Variants of a minibinder against RsmD

The target is 16S rRNA (guanine(966)-N(2))-methyltransferase RsmD.

Target sequence: MTQLLRVHGGELGGRRLSTPKGIRPSQGVVKEAIFNVLAAEVEGARVLDLFAGSGALGIEALSRGAAQATFVESEPRVVAVLKRNLAGLGLDGRARVVIADAARWSELHPTEVGKADLVLLDPPYGDAGLLAEVLAALDRSAAGTVVLEWSGKGPLPDLERLEVHRDRGYGATRLTILSPR

Starting minibinder sequence: EEPIVLKFNDAPEQTLIVKVGKTTYRLTKKREGDLVTITVEYVAVYKDITEDELEEDEALIFSAIIEFFKERGLPLPEIEVIFNPVIVDPNQ

The predicted pose of the binder on its target:
Amino acid sequence: MTQLLRVHGGELGGRRLSTPKGIRPSQGVVKEAIFNVLAAEVEGARVLDLFAGSGALGIEALSRGAAQATFVESEPRVVAVLKRNLAGLGLDGRARVVIADAARWSELHPTEVGKADLVLLDPPYGDAGLLAEVLAALDRSAAGTVVLEWSGKGPLPDLERLEVHRDRGYGATRLTILSPR
Amino acid sequence: EEPIVLKFNDAPEQTLIVKVGKTTYRLTKKREGDLVTITVEYVAVYKDITEDELEEDEALIFSAIIEFFKERGLPLPEIEVIFNPVIVDPNQ
Repeated sequence: MTQLLRVHGGELGGRRLSTPKGIRPSQGVVKEAIFNVLAAEVEGARVLDLFAGSGALGIEALSRGAAQATFVESEPRVVAVLKRNLAGLGLDGRARVVIADAARWSELHPTEVGKADLVLLDPPYGDAGLLAEVLAALDRSAAGTVVLEWSGKGPLPDLERLEVHRDRGYGATRLTILSPR
Repeated sequence: EEPIVLKFNDAPEQTLIVKVGKTTYRLTKKREGDLVTITVEYVAVYKDITEDELEEDEALIFSAIIEFFKERGLPLPEIEVIFNPVIVDPNQ
């Protein structure tokens, strides 16, 4: 039996999301933990969802009152599903969808990074280099709060502007929240 | 089936209309310095398209875009996606 993916809270709570084949988003408990901690920061936020997948994290932020979200995803097949989710939920007017490598996009768009109040990262497991490149670009361009859902394996790079504010395990997943100093 | 051939040129902005199976796309390529952006707008989708057919058509058009740049040793473009198709009845 295939597990259903849903928006957990906010104005779209309970609505269903399609999931790309071979990609499963974070557990509902992790999403709830993220957005319980960040409730005040989400309202009215400009959101970047780097490694967007099905869009679950960025869509959750929009459902909970974010003003807009940019979704970056490198796999076109995944983006097709993401666009269908956004359209089915009536979110096209508050969402921008880009097929690009997250590290390259972050490096080439420092102004958009610097305007982001909230950055959501759910990188592919096993690519510590890609994660480090993205975090360094976010740090250089003065991003706001960064939410990292990852394996927790390996060190995070040294960062000048961002520091770990919260770091907690949820089974095989680690939630790390970095905030500007 | 014949491969999709994208006839992009070196103009600062160029638009192509490409039909792939049961879908039709408007591709707008813009070059601004070193950054190339391609906007892929879904223009038309057949009324009877299935989800699997849509995914197959999408895989073909996106792969064609990516391969165009890879084959020429060019950096991959950013691709912005716009989904607002007109539903078409091919039997009308």

All structures and binding outcomes described here come from computation, and none has been measured.

The starting design is the first template, and the first mutant changes Glu58→Trp in its first helix, where the glutamate forms a salt bridge with target Arg84. This is predicted to weaken binding greatly, so the template stays. The mutant cannot be placed reliably on the target. A bulky, neutral indole probably suits this positively charged patch poorly, though size and lost charge cannot be told apart.

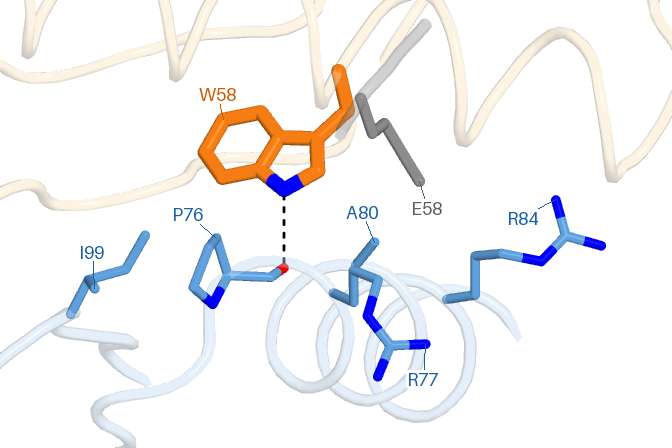
Binder Glu58→Trp, with the old side chain in gray, the new one in orange, and target Pro76, Arg77, Ala80, Arg84 and Ile99 in blue. Throughout, dashed lines are the polar contacts of just the one model drawn; some don't hold up in repeat predictions, and the text doesn't count them.

On the same binder helix, Phe62→Leu replaces a ring that rests against target Pro76 and Ile99. The change is expected to enhance affinity, and this mutant becomes the template. Leu62 keeps the contact with Pro76. Elsewhere, binder Asp34 and Pro75 reach target Arg104, and binder Glu78 meets target Ala100. Binder Glu58 loses its bridge to target Arg84, while binder Val81 loses a backbone hydrogen bond to target Val97 and its contact with Ile99. The smaller hydrophobic side chain may let the whole binder settle differently.

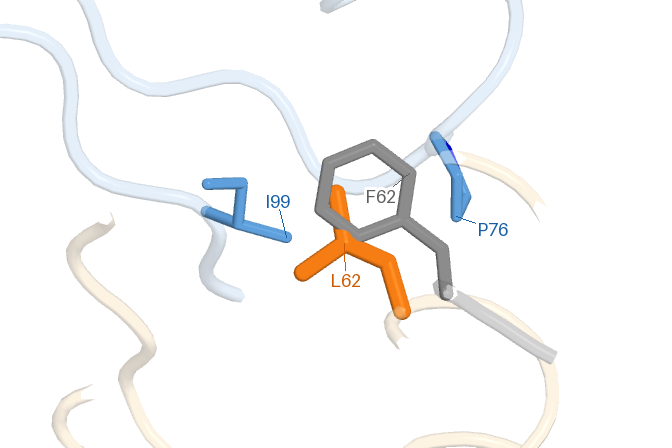
Binder Phe62→Leu beside target Pro76 and Ile99.

Tyr42→Thr alters a residue in the binder's third strand that has no consistent contact with the target. Binding is predicted to weaken sharply, and the template keeps its tyrosine. No dependable bound arrangement emerges, and the contacts do not explain the loss.

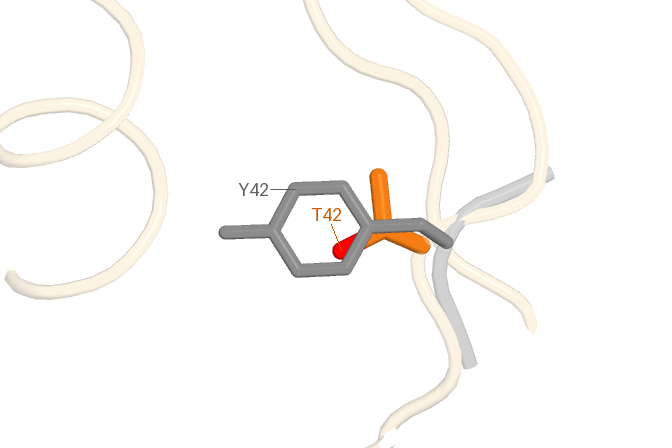
Binder Tyr42→Thr laid onto the template's pose, with no target residue near enough to draw.

Glu58→Asp shortens a binder side chain that, in the current template, forms a salt bridge with target Lys83. This is predicted to strengthen binding greatly, making the mutant the new template. Asp58 keeps the bridge. Binder Tyr42 now lies against Lys83 and hydrogen-bonds to it, and binder Glu51 pairs with target Arg84, while the recently gained contacts with target Arg104 and Ala100 disappear. A shorter acid plausibly draws the binder toward the target helix that carries Lys83 and Arg84.

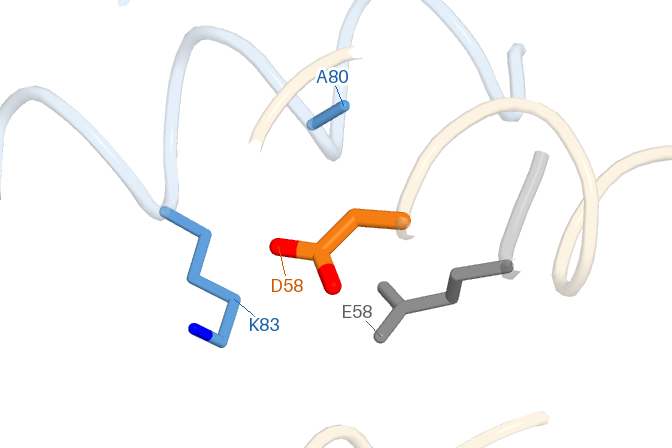
Binder Glu58→Asp with target Ala80 and Lys83.

Tyr42→Thr is now made on the Asp58 template, where the tyrosine both touches and hydrogen-bonds to target Lys83. Expected affinity is about the same, and the template stays. Thr42 keeps a hydrogen bond to the lysine, and binder Asp58 adds a close contact with it. A small hydroxyl side chain seems sufficient in this setting. The contrast with the earlier Thr42 mutant shows how much a change can depend on the rest of the sequence.

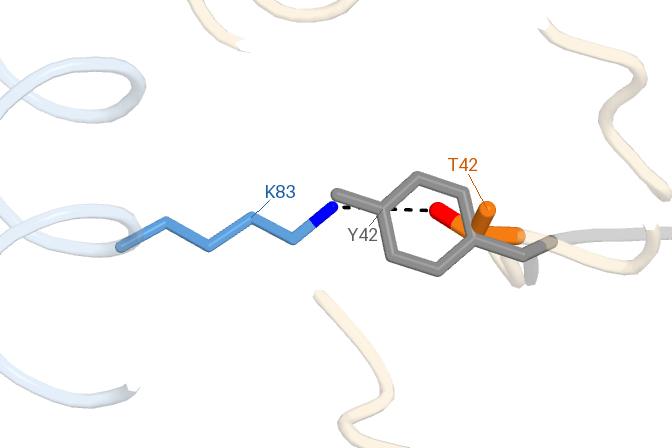
Binder Tyr42→Thr next to target Lys83.

The next mutant combines Tyr42→Thr with Phe83→Asn. Binder Tyr42 contacts target Lys83, and binder Phe83, in the fourth strand, lies against target Lys83, Leu86, Asp92 and Val97. Together the changes are expected to enhance affinity, and both enter the template. Thr42 hydrogen-bonds to Lys83, while Asn83 touches Lys83 and Asp92 and gains a hydrogen bond to the aspartate. Binder Asp58 and Glu80 add packing against target Lys83 and Arg96, respectively. Since Thr42 alone makes little difference, the gain probably comes from Asn83, at least alongside Thr42. An amide may suit these charged neighbors better than a phenyl ring does.

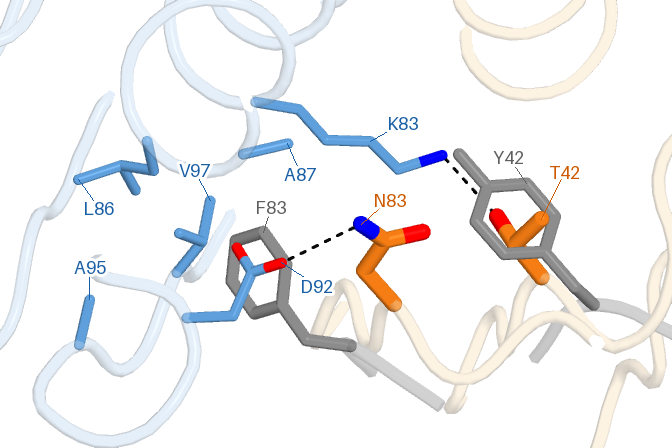
Binder Phe83→Asn and Tyr42→Thr among target Lys83, Leu86, Ala87, Asp92, Ala95 and Val97.

In the binder's first helix, Glu51→Asp shortens an acid that pairs with target Arg84. Predicted binding is essentially unchanged, and Glu51 stays. Asp51 only grazes the arginine. The bridge may be dispensable because binder Asp52 and Glu55 also pair with Arg84.

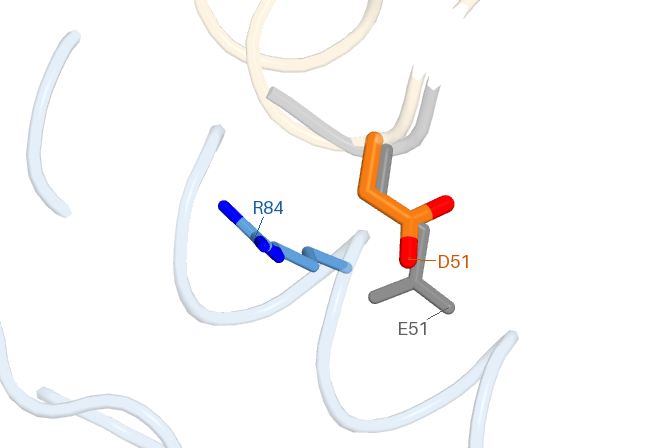
Binder Glu51→Asp and target Arg84.

Ile79→Pro falls in the binder's fourth strand, where the isoleucine rests against target Ile99 and shares a backbone hydrogen bond with it. The change is expected to reduce affinity severely and is not kept. The prediction yields no trustworthy complex. Proline lacks a backbone amide hydrogen and fits poorly within a regular strand, so it likely disrupts the pairing between the binder and target strands.

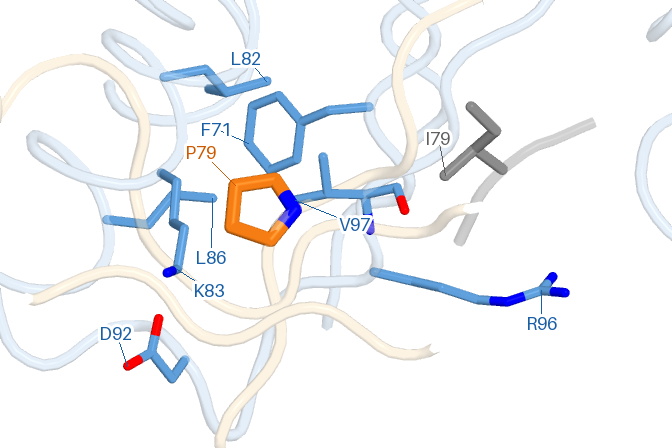
Binder Ile79→Pro laid onto the template's pose, with target Phe71, Leu82, Lys83, Leu86, Asp92, Arg96 and Val97 drawn.

Ser63→Asn enlarges a binder helix residue that only brushes target Pro76 and Arg77. The model predicts no appreciable shift in binding, so the template holds. Asn63 settles against Pro76, but binder Ile66 loses its contact with that proline. One contact appears simply to replace another.

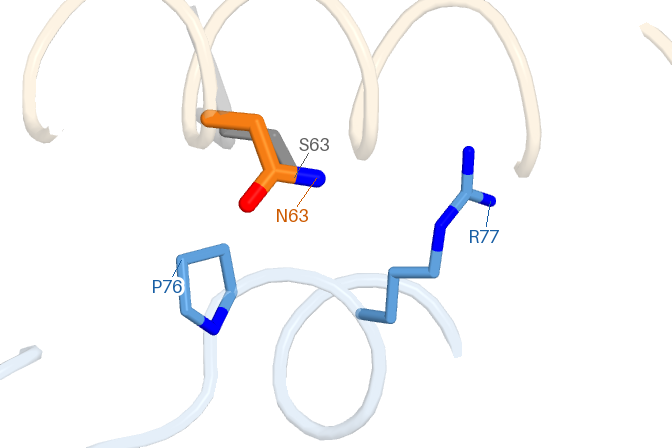
Binder Ser63→Asn near target Pro76 and Arg77.

Thr42→Ser and Glu51→Asp come together, at binder residues that hydrogen-bond to target Lys83 and bridge to target Arg84, respectively. Affinity is expected to stay level, and neither change is carried forward. Ser42 preserves the hydrogen bond, and Asp51 again hardly reaches Arg84. This suggests that threonine's methyl group contributes little at position 42.

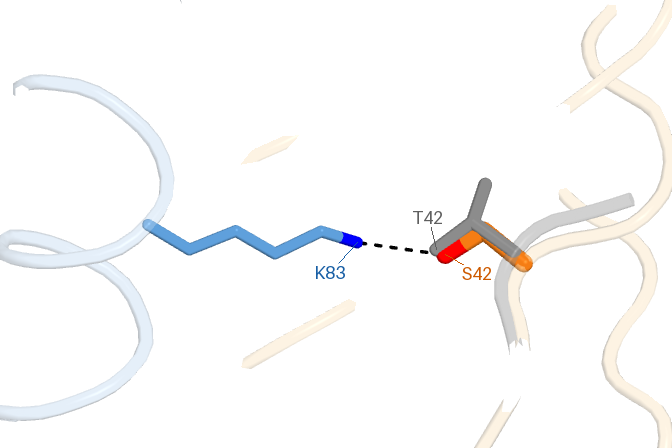
Binder Thr42→Ser with target Lys83.

Thr42→Val and Glu51→Lys replace the same two partners of target Lys83 and Arg84. This pair is predicted to weaken binding, and the template is retained. Each new side chain makes only marginal contact with its target neighbor, and binder Asn83 loses both its packing against Lys83 and its hydrogen bond to target Asp92. Valine has roughly threonine's shape but no hydroxyl, while lysine brings a positive charge near an arginine. Either could account for the loss, since neither is tested alone.

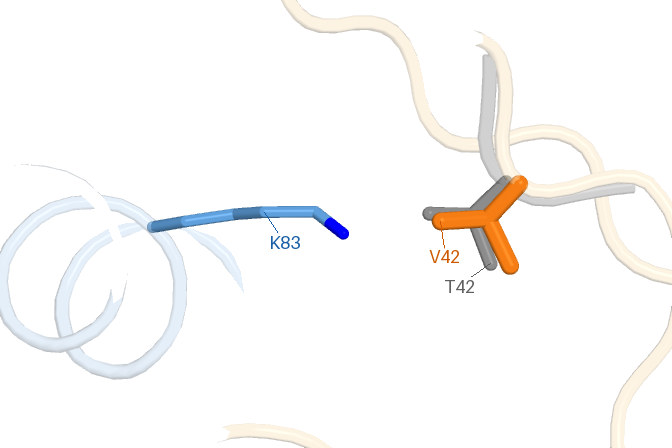
Binder Thr42→Val with target Lys83.

In the binder's third strand, Thr37→Lys changes a residue with no lasting target contact. Modelled affinity remains much as it was, and Thr37 stays. Lys37 just reaches target His109, and binder Glu78 gains contacts with target Val98 and Trp105. These additions seem too peripheral to matter.

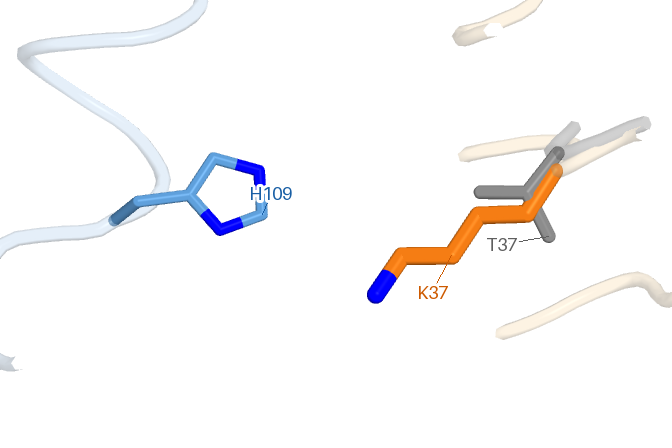
Binder Thr37→Lys near target His109.

Glu51→Gln removes the charge from one of the binder's salt-bridge partners for target Arg84. It is predicted neither to strengthen nor to weaken binding appreciably, and the template stands. Gln51 has little contact with the arginine, and binder Glu80 loses its packing against target Arg96. As with aspartate at position 51, the neighboring acids probably suffice.

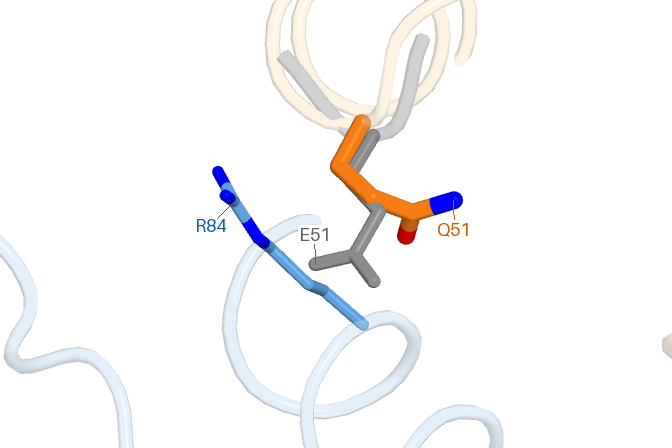
Binder Glu51→Gln and target Arg84.

Val81→Ile adds a carbon in the binder's fourth strand, where the valine touches target Lys83, Val97 and Ile99 and shares a backbone hydrogen bond with Val97. Expected affinity hardly moves, so the valine stays. Ile81 keeps the backbone bond and the contacts with Lys83 and Val97, but trades target Ile99 for target Val79. Both side chains are hydrophobic and favor strands, which may make them interchangeable here.

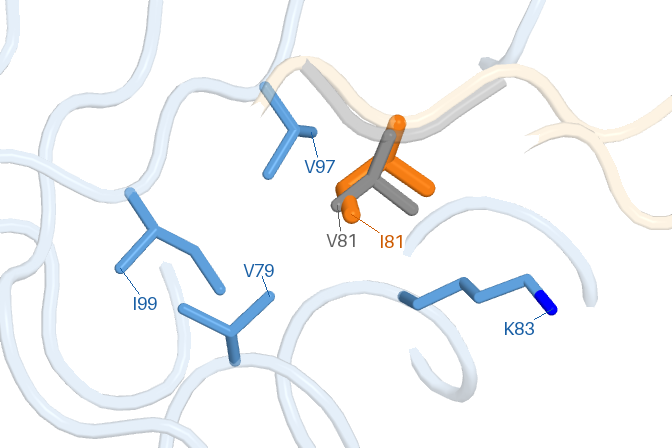
Binder Val81→Ile among target Val79, Lys83, Val97 and Ile99.

Another mutant pairs Glu55→Leu with Ile79→Val. Binder Glu55 lies against target Ala80 and Val81 and bridges to Arg84, while binder Ile79 meets target Ile99 through packing and a backbone hydrogen bond. Predicted binding is comparable to that of the template, which is kept. Leu55 gives up the salt bridge but touches all three of the same target residues, and binder Val79 retains both interactions with Ile99. Nonpolar contact may make up for the lost charge at position 55, although the effects of the two changes cannot be separated.

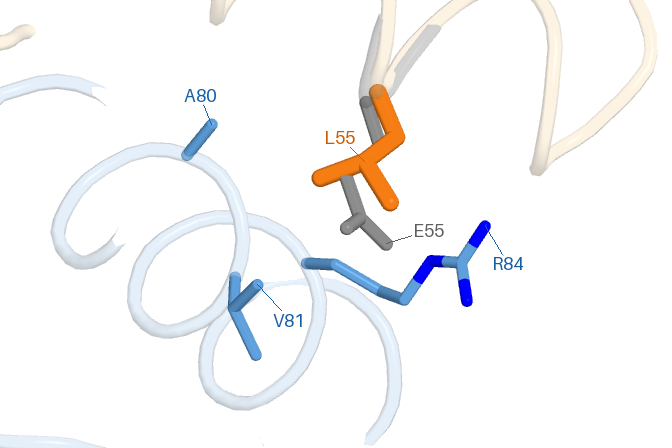
Binder Glu55→Leu beside target Ala80, Val81 and Arg84.

Asp52→Gln and Ser63→Gln both lie in the binder's first helix, where Asp52 bridges to target Arg84 and Ser63 lightly touches target Pro76 and Arg77. The pair is expected to leave affinity about where it is, and is not adopted. Gln52 scarcely contacts Arg84, though binder Glu51 now leans against that arginine. Gln63 takes over the Pro76 contact from binder Ile66, as Asn63 does. The gains and losses appear to balance.

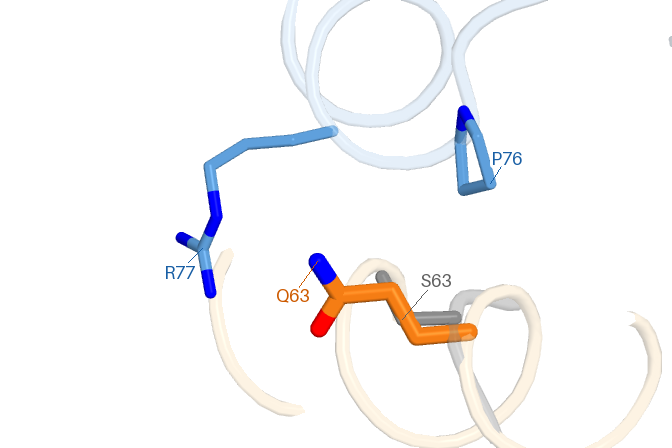
Binder Ser63→Gln near target Pro76 and Arg77.

The best design overall carries Tyr42→Thr, Glu58→Asp, Phe62→Leu and Phe83→Asn. Together these changes are predicted to strengthen binding greatly relative to the start, and the interface is modelled with confidence.

Final minibinder sequence: EEPIVLKFNDAPEQTLIVKVGKTTYRLTKKREGDLVTITVETVAVYKDITEDELEEDDALILSAIIEFFKERGLPLPEIEVINNPVIVDPNQ

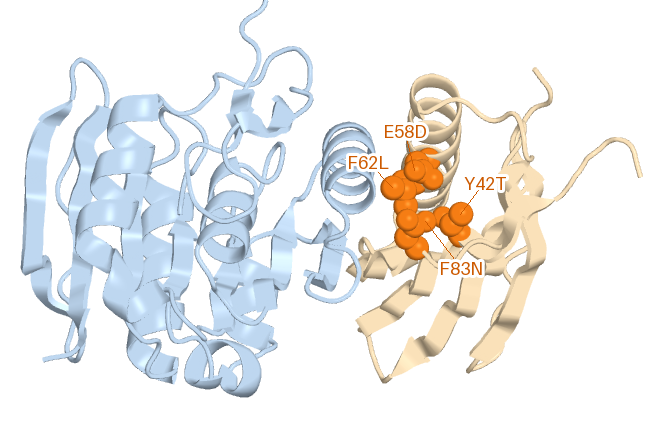
The whole final complex, with the target in pale blue, the binder in pale orange and the side chains that differ from the start as orange spheres.

The predictions favor a binder that pairs one strand with the target's Arg96 to Ala100 strand and lays a helix against the target helix bearing Pro76, Lys83 and Arg84. Binder positions 79 and 81 make the backbone hydrogen bonds to target Ile99 and Val97, and both accept isoleucine or valine. Beside them, binder Glu78 hydrogen-bonds to target His109 and binder Glu80 pairs with target Arg96, though neither is varied here.

Around target Lys83, the favored side chains are compact and polar: aspartate at binder position 58, a hydroxyl-bearing residue such as threonine or serine at 42, and asparagine at 83, which also reaches target Asp92. At binder position 62, leucine is preferred to phenylalanine against target Pro76, Val79 and Ile99. The acids at binder positions 51, 52 and 55 share target Arg84, and any one of their bridges appears expendable. Longer side chains at binder positions 37 and 63 bring no predicted benefit.

The predictions argue against proline in the pairing strand, tryptophan at position 58, and removing the hydroxyl at 42 while placing a positive charge at 51. They also disfavor threonine at 42 while position 58 is glutamate, although it is well tolerated once Asp58 is in place.